The target is a DUF1367 domain-containing protein from Pseudomonadota. Its binding site is a mostly helical surface edged by loops, and the binder is a 72-residue minibinder with three helices.

Target sequence: MAEITLVKLPDGKLEGLSDSDKAAYKRFKSRLSNLEAGELVEIEALLPRNSKFHRKFFALINLGFEHWDSGRTHKKYKGVEVTKNFDRFREDVLVLAGFYDQVFDLNGKMKLVAKSIKFARMEQDEFERLYSASLDVLLAKVFSNYKGRDEVNAIVEKIMRFV

Starting binder: SLSPEEREELDRLIEELYREFRRALRRLYRRSGGSGNPSADALDKFPNDPEYRRAFRRLTDALIERVRRESQ

In silico complex, binder last:
């Protein structure tokens, strides 16, 4: 069975998030109704735990990315225009913030690779460390014209109210 | 600091830019097969799309101005 993403509706019922999720959920419910007494079905449910962590972190990174600066957008390398990439920016911030793994490349040299962040399983104190370290990187590298942590945090909170 | 008139004008601009951002997210969400209203979880689904980047930038520039002028 494929993964199905469900959303809880205001009345408390679950429904598929996308049209494909709705179709898959309908098929899943039909399969459940056809079970005989004593038949087993295994279900694995991943409950996203900290959607606010996810939103807040990505609001911070989006703010940094958008205001990361100007000399790097549309630069050319060997006649080919090179543009900003959000995924690479996020990974660079994570590495600089200390959230990386060490791996070997084909030449045997050690490289730092950004960790995959699992917000759904993250505790409050772990998130605060991730956010604070990432904010410090951005203050040093990107937010040079900001008054510090409090100004950036005020902007992030505004972003979160609208998204 | 902001006069009451300036505050109202800036807040009206922010509301319009927010509506533009939400419209952009809805269009992108539909193209990807999503339904309903996009949430903040959609922030990481379209980060390199030019429509998303432009709408996000316009909204956040106004929000930055609002924060900075409020704190003066």
């Amino acid at each position: 069975m494929a993964e199905i993403t469900l959303v809880k509706l205001p009345d408390g019922k679950l429904e598929g998030l996308s049209d494909s999720d709705k179709a898959a959920y309908k098929r899943f419910k039909s399969r459940l109704s056809n079970l005989e007494a004593g038949e087993l079905v295994e279900i694995e449910a991943l409950l996203p735990r900290n959607s606010k962590f996810h939103r807040k972190f990505f609001a911070l990174i989006n703010l940094g990315f958008e205001h990361w600066d100007s000399g790097r957008t549309h630069k050319k390398y060997k006649g080919v225009e090179v543009t900003k990439n959000f995924d690479r920016f996020r990974e660079d911030v994570l590495v600089l913030a200390g959230f990386y793994d060490q791996v070997f490349d084909l030449n045997g040299k050690m490289k730092l690779v950004a960790k995959s962040i699992k917000f759904a399983r993250m505790e409050q104190d772990e998130f605060e460390r991730l956010y604070s370290a990432s904010l410090d990187v951005l203050l040093a590298k990107v937010f040079s014209n900001y008054k510090g942590r409090d100004e950036v945090n005020a902007i992030v909170e505004k972003i979160m109210r609208f998204v | 600091s902001l006069s009451p008139e300036e505050r109202e004008e800036l807040d009206r601009l922010i509301e319009e830019l927010y509506r533009e951002f939400r419209r952009a997210l809805r269009r992108l969400y539909r193209r990807s097969g999503g339904s309903g209203n996009p949430s903040a979880d959609a922030l990481d689904k379209f980060p390199n799309d030019p429509e998303y980047r432009r709408a996000f930038r316009r909204l956040t520039d106004a929000l930055i101005e609002r924060v900075r002028r409020e704190s003066q």

The site mixes hydrophobic target residues (F58, F65, F86, I155, I159, F162) with polar ones (H54, N62, E66, H67). The binder's first helix meets target F162, its second helix and the following loop cover target F58 and F86, and its third helix runs from target N62 toward E151.

All structures and outcomes here are computed, and none has been checked by experiment. Each step makes one or two swaps in the binder, working from the running best, which at first is the starting design.

## Step 1: R53Q

Binder R53, in the third helix, hydrogen-bonds to target N62, lies against F65 and forms a salt bridge with E66. The swap R53Q is predicted to boost binding. Glutamine only grazes target F65 and E66. Nearby, binder N48 trades a hydrogen bond to target D87 for packing against F86, and binder R57 loses its salt bridge to target E66. These changes, mostly losses, do not readily explain the gain. R53Q is carried forward in the new running best.

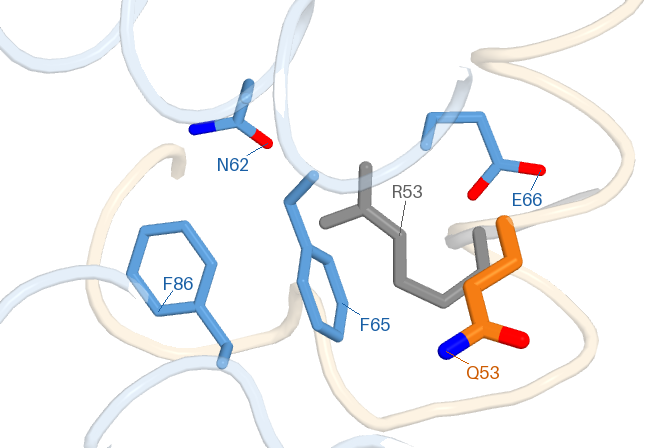
R53Q, with the old side chain in gray, the new one in orange, and target N62, F65, E66 and F86 in blue. Only one of the repeated predictions is pictured each time, with dashes for its possible hydrogen bonds; only those that persist from model to model count as bonds in the text.

## Step 2: P47G and L63A

Binder P47, in the loop before the third helix, rests on target F65 and F86, while binder L63, within that helix, meets target K158 and I159. With P47G and L63A, computed binding goes down. Both smaller residues keep only faint contact, and the binder shifts, reaching target L17 but losing hydrogen bonds to N62. Reduced hydrophobic packing is a likely cause, though this step cannot separate the swaps.

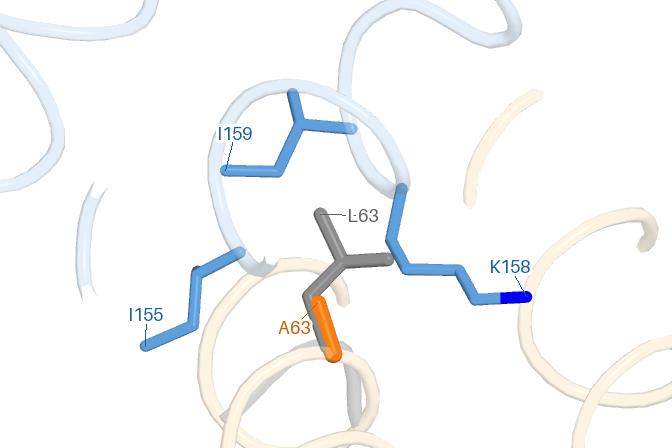
L63A near target I155, K158 and I159, with the old binder overlaid on the new pose.

## Step 3: L43E

In the second helix, binder L43 nestles against target F58, A59 and V163, and its backbone hydrogen-bonds to target N62. The L43E variant is expected to be a weaker binder. Glutamate retains only the contact with target F58, probably because a carboxylate is costly to bury in a nonpolar patch.

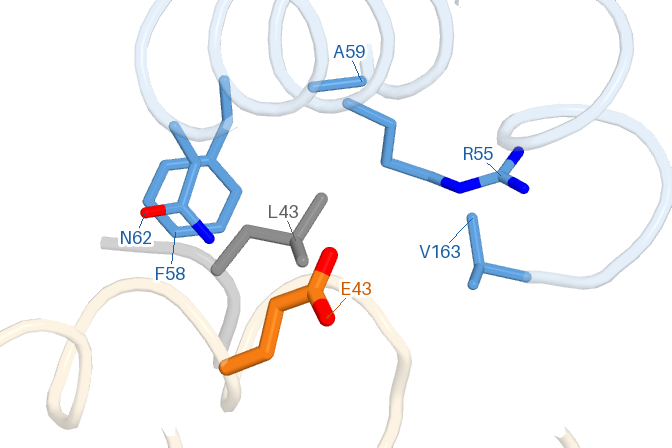
L43E with target R55, F58, A59, N62 and V163.

## Step 4: F56S and R57N

On the third helix, binder F56 lies across target N62, L63 and E66. Binder R57 leans on target E66 and H67 and hydrogen-bonds to the E66 backbone. Together, F56S and R57N are predicted to diminish binding greatly. The variant cannot be placed reliably on the target, so its contacts are unknown. Short polar side chains plausibly fail to span the gap that the larger ones fill.

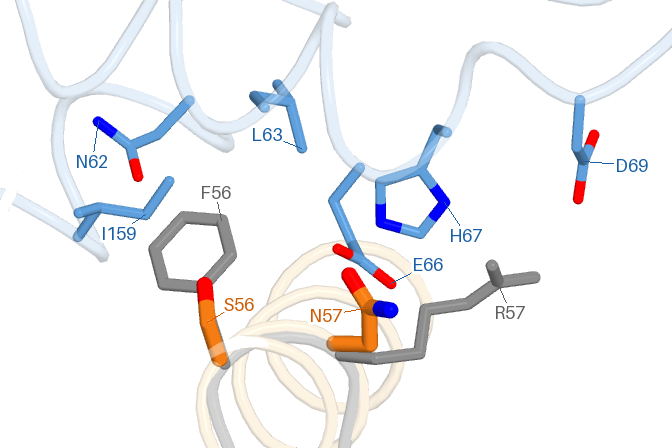
F56S and R57N overlaid on the earlier pose, near target N62, L63, E66 and H67.

## Step 5: P47Y and V67E

Binder P47 sits against target F65 and F86, and binder V67, late in the third helix, against target A154, I155 and K158. The variant with P47Y and V67E scores far below the running best. No dependable binding arrangement emerges. Tyrosine may disturb the loop, glutamate may suit the largely nonpolar contact poorly, or both.

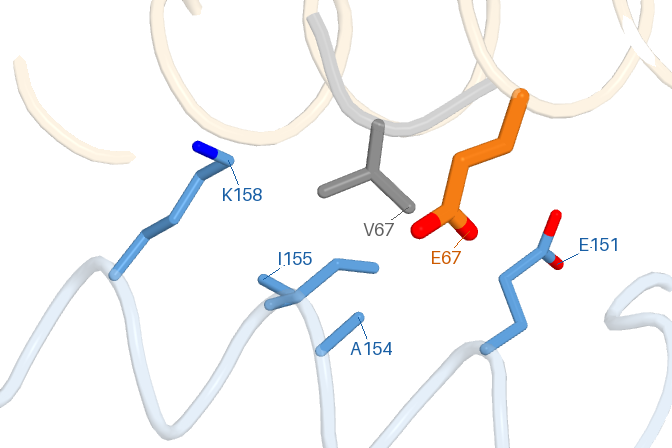
V67E overlaid on the earlier pose, near target E151, A154, I155 and K158.

## Step 6: L43V

L43V shortens the binder side chain that touches target F58, A59 and V163 while keeping it hydrophobic. This design is predicted to bind more weakly. Valine reaches only target F58, and the backbone hydrogen bond to target N62 disappears. Since glutamate loses the same contacts, the position seems to need leucine's reach and shape as well as its nonpolar character.

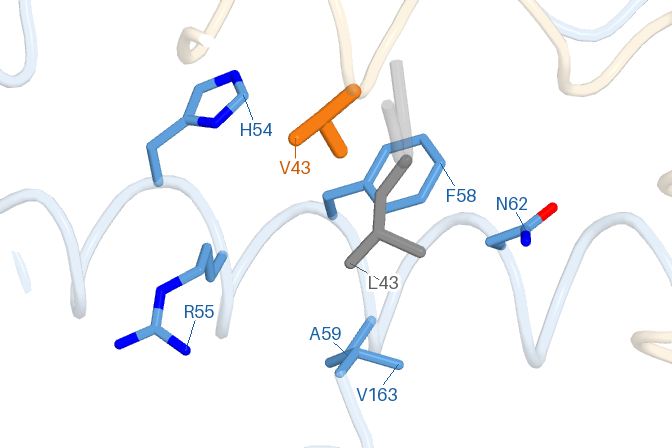
L43V with target F58, A59, N62 and V163.

## Step 7: P38L

Binder P38 lies in the loop after the first helix and has no lasting contact with the target. P38L leaves computed binding essentially unchanged. Leucine also finds no partner, and although binder R57 regains its salt bridge to target E66, the swap is not kept.

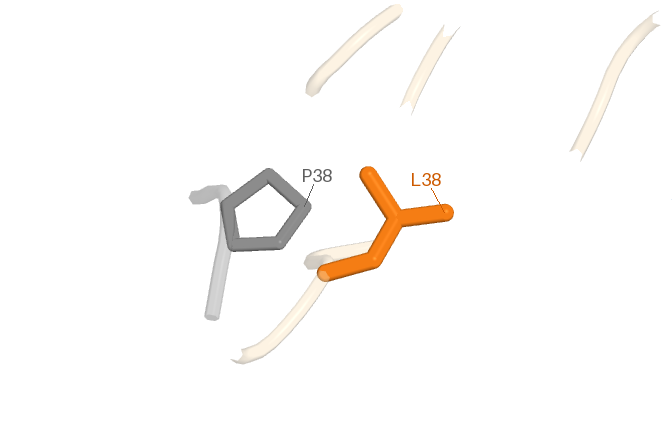
P38L, with no target residue close enough to draw.

## Step 8: S35H

In the same loop, binder S35 likewise has no settled partner on the target. The S35H variant scores about level with the running best. Histidine makes no stable contact either, suggesting that this side chain contributes little to the interface. Serine stays.

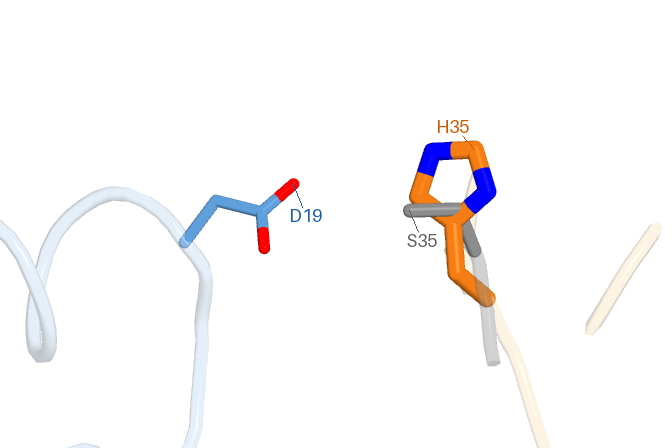
S35H with target D19.

## Step 9: R57M

R57M replaces the binder arginine that lies along target E66 and H67 and hydrogen-bonds to the E66 backbone. Computed binding goes down sharply. Methionine preserves the packing but cannot donate that hydrogen bond, and binder L43 also loses its backbone bond to target N62. Arginine's polar tip therefore appears to supply something that a long side chain alone cannot.

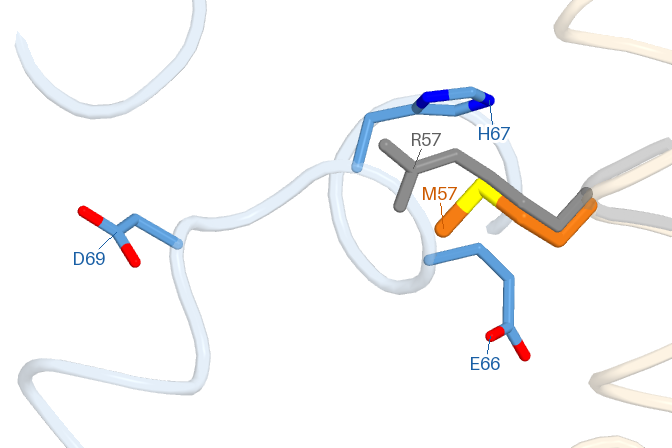
R57M with target E66, H67 and D69.

## Step 10: F56Y

F56Y adds a hydroxyl to the binder ring that covers target N62, L63 and E66. The swap is predicted to diminish binding. Tyrosine still touches target N62 and E66, but both it and binder T60 lose contact with target L63, and the bond from binder L43 to target N62 is lost. New contacts elsewhere do not compensate. The hydroxyl may keep the ring from seating as closely.

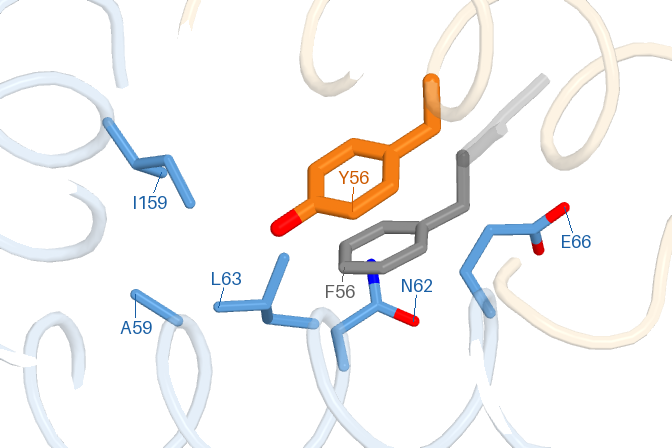
F56Y with target A59, N62, L63, E66 and I159.

## Step 11: E15L and R57L

Binder E15, in the first helix, only brushes target F162, whereas binder R57 touches target E66 and H67 and bonds to the E66 backbone. The design with E15L and R57L is expected to be a much weaker binder. Binder L15 remains marginal, and L57 packs without the hydrogen bond. The resemblance to R57M points to position 57, although E15L is not tested alone.

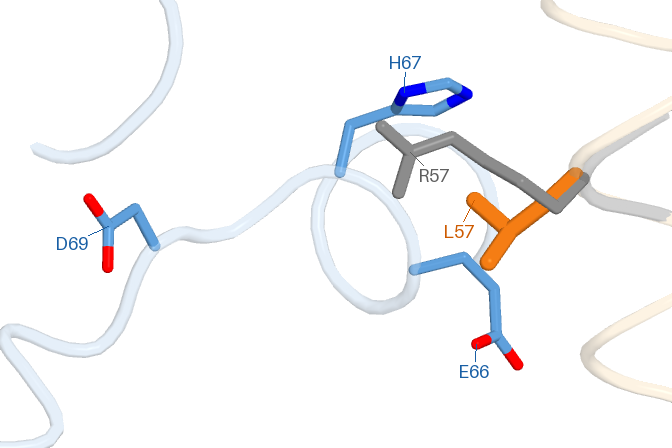
R57L with target E66, H67 and D69.

## Step 12: D44N

Binder D44, in the second helix, contacts target H54 and F58 and hydrogen-bonds to the histidine. D44N is predicted to make little difference to binding and is not kept. Asparagine touches only target F58, while binder R57 recovers its salt bridge to target E66. Neither the charge at position 44 nor its hydrogen bond seems essential.

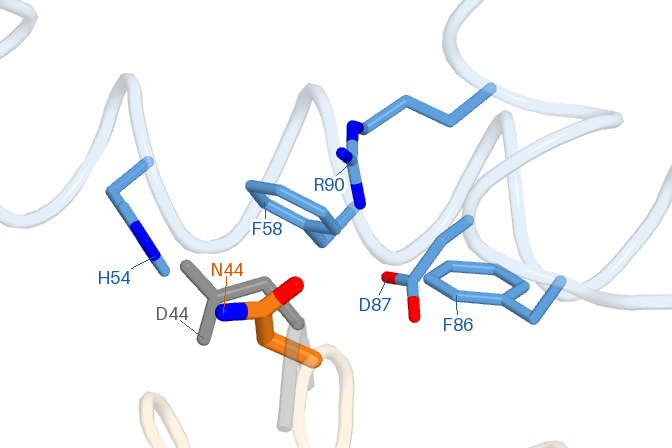
D44N with target H54, F58, F86, D87 and R90.

## Step 13: L43N and I64V

Binder L43 covers target F58, A59 and V163, and binder I64, in the third helix, touches target H67 and I155. With L43N and I64V, the design scores below the running best. Asparagine merely skims target F58 and V163, and valine keeps target I155 but loses H67. Both swaps thin the packing, so either could contribute.

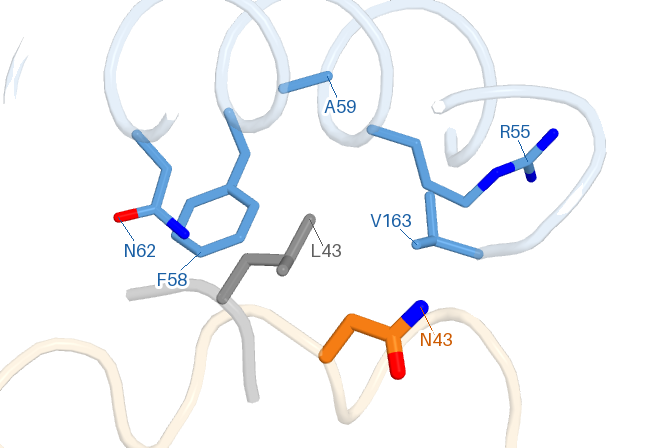
L43N with target R55, F58, A59, N62 and V163.

## Step 14: Y18N and L43E

Binder Y18, in the first helix, lies against target F162 and hydrogen-bonds to its backbone, while binder L43 occupies the patch at target F58, A59 and V163. The combination of Y18N and L43E is predicted to bind more weakly. Asparagine keeps both kinds of contact with target F162, but glutamate again holds only target F58. L43E is unfavorable alone and could account for the result, leaving the effect of Y18N uncertain.

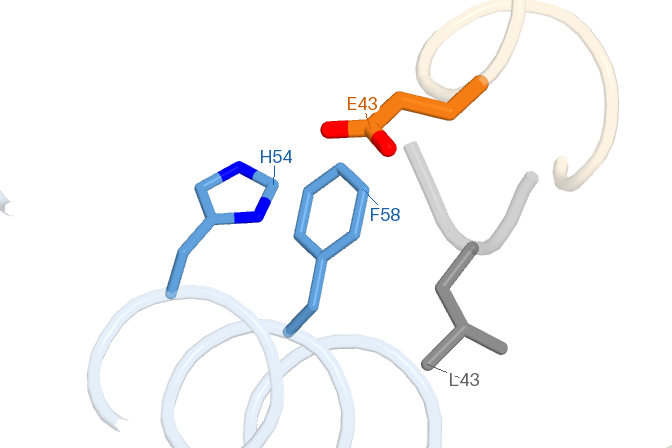
L43E near target H54 and F58, with the old binder overlaid on the new pose.

## Step 15: P47G

P47G, now on its own, removes the binder ring that rests on target F65 and F86. Computed binding goes down steeply. Glycine hardly reaches either residue, binder N48 loses contact with target N85, and binder L43 loses its bond to target N62. Proline probably provides both a packing surface and a stiff loop. The contacts do not show why the drop is milder alongside L63A in step 2.

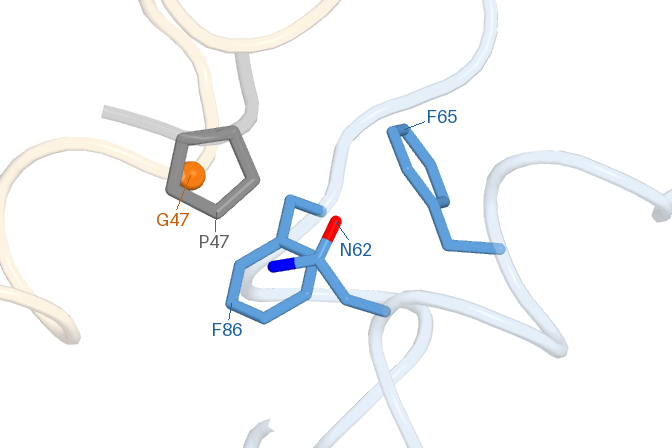
P47G with target N62, F65 and F86.

## Step 16: S39T

Binder S39, in the loop after the first helix, does not consistently touch the target. With S39T, predicted binding holds steady. Threonine is equally uninvolved, and the return of the salt bridge between binder R57 and target E66 again brings no clear benefit. The running best is unchanged.

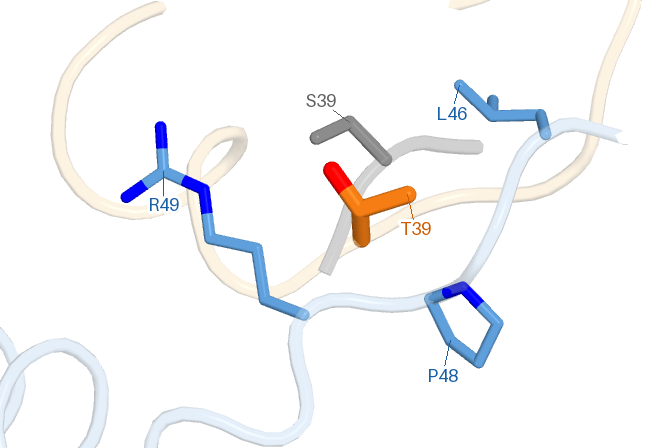
S39T near target L46, P48 and R49, with the old binder overlaid on the new pose.

## Step 17: P47N and N48F

Binder P47 meets target F65 and F86, and binder N48 touches target N85 and F86 while hydrogen-bonding to the F86 backbone. The pair P47N and N48F scores far below the running best. The binder's placement is too uncertain for contacts to be read. The loop plausibly suffers from losing proline's rigidity and the amide at position 48 together.

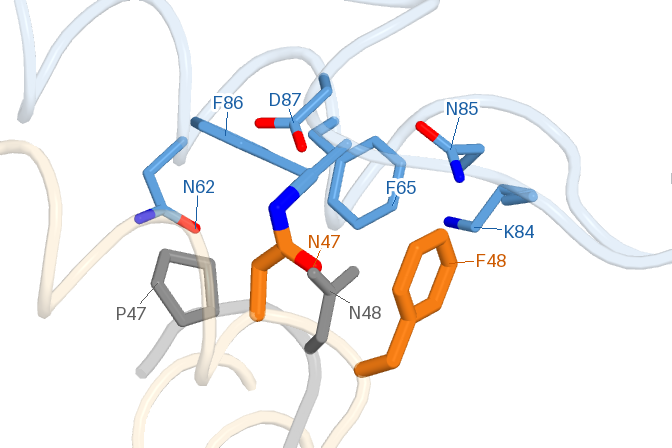
P47N and N48F with target F65, N85, F86 and D87.

## Step 18: P47M

P47M puts a flexible hydrophobic side chain where the binder's proline contacts target F65 and F86. The variant is predicted to bind far more weakly. Methionine retains only target F86, and the second helix loosens: binder L43 loses target F58 and N62, and binder D44 loses its bond to target H54. Taken with P47G, this suggests that proline's shape and backbone constraint help position the neighboring helix.

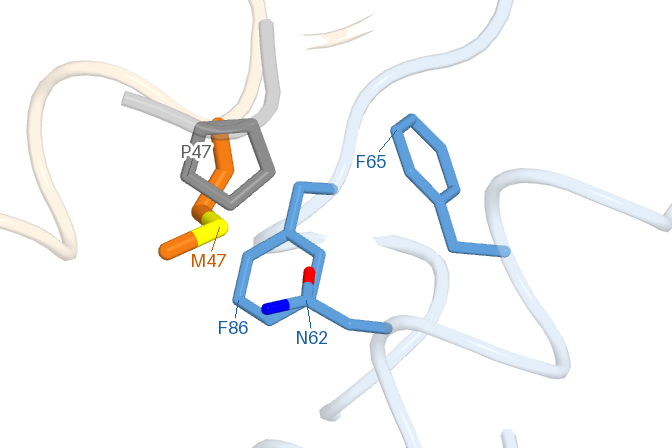
P47M with target N62, F65 and F86.

## Step 19: D44M and S71A

Binder D44 touches target H54 and F58, with a hydrogen bond to H54, and binder S71, at the end of the third helix, just brushes target K147. With D44M and S71A, computed binding goes up. Methionine lies against both target rings without the hydrogen bond, alanine makes no lasting contact, and binder R57 regains its salt bridge to target E66. A nonpolar chain may suit these rings better than a carboxylate, while alanine may steady the helix, but neither swap is tested alone. Both are kept.

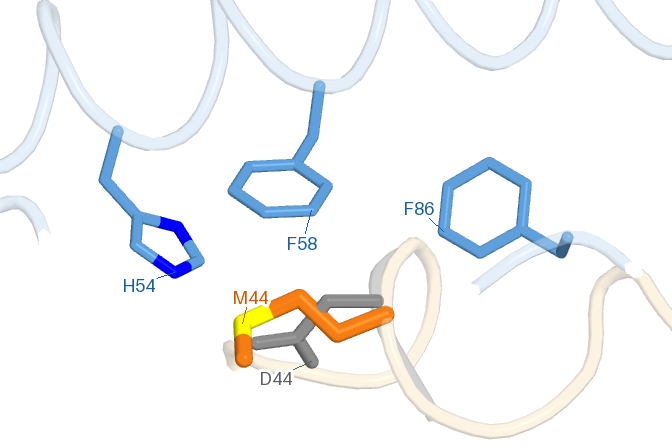
D44M with target H54, F58 and F86.

## What the target wants from a binder

The best design overall carries R53Q, D44M and S71A. It is predicted to bind far more tightly than the starting design, and its interface is modelled with confidence.

Final binder: SLSPEEREELDRLIEELYREFRRALRRLYRRSGGSGNPSADALMKFPNDPEYQRAFRRLTDALIERVRREAQ

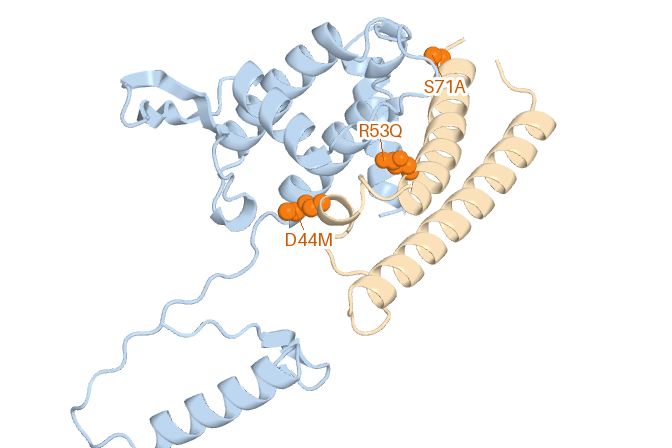
The final complex, with the target in pale blue, the binder in pale orange, and the side chains changed by R53Q, D44M and S71A as orange spheres.

The predictions favor keeping four binder residues in particular. L43 supplies the hydrophobic reach to cover target F58 and V163, and P47 presents a rigid ring to target F65 and F86. F56 lays a nonpolar ring against target L63, and R57 combines length with a hydrogen bond to the backbone of target E66. Glutamine is favored over arginine at binder position 53, and methionine at 44 is favored in combination with alanine at 71.

The modelled interface also includes binder I14 and Y18 at target F162, binder N48 at target F86, and binder L63, I64 and V67 along the target helix bearing I155 and I159, though no step isolates their contributions. Swaps at binder loop positions 35, 38 and 39 make little computed difference.

The predictions argue against shorter or polar side chains at binder position 43, replacing the proline at 47, adding a hydroxyl at 56, and purely hydrophobic residues at 57.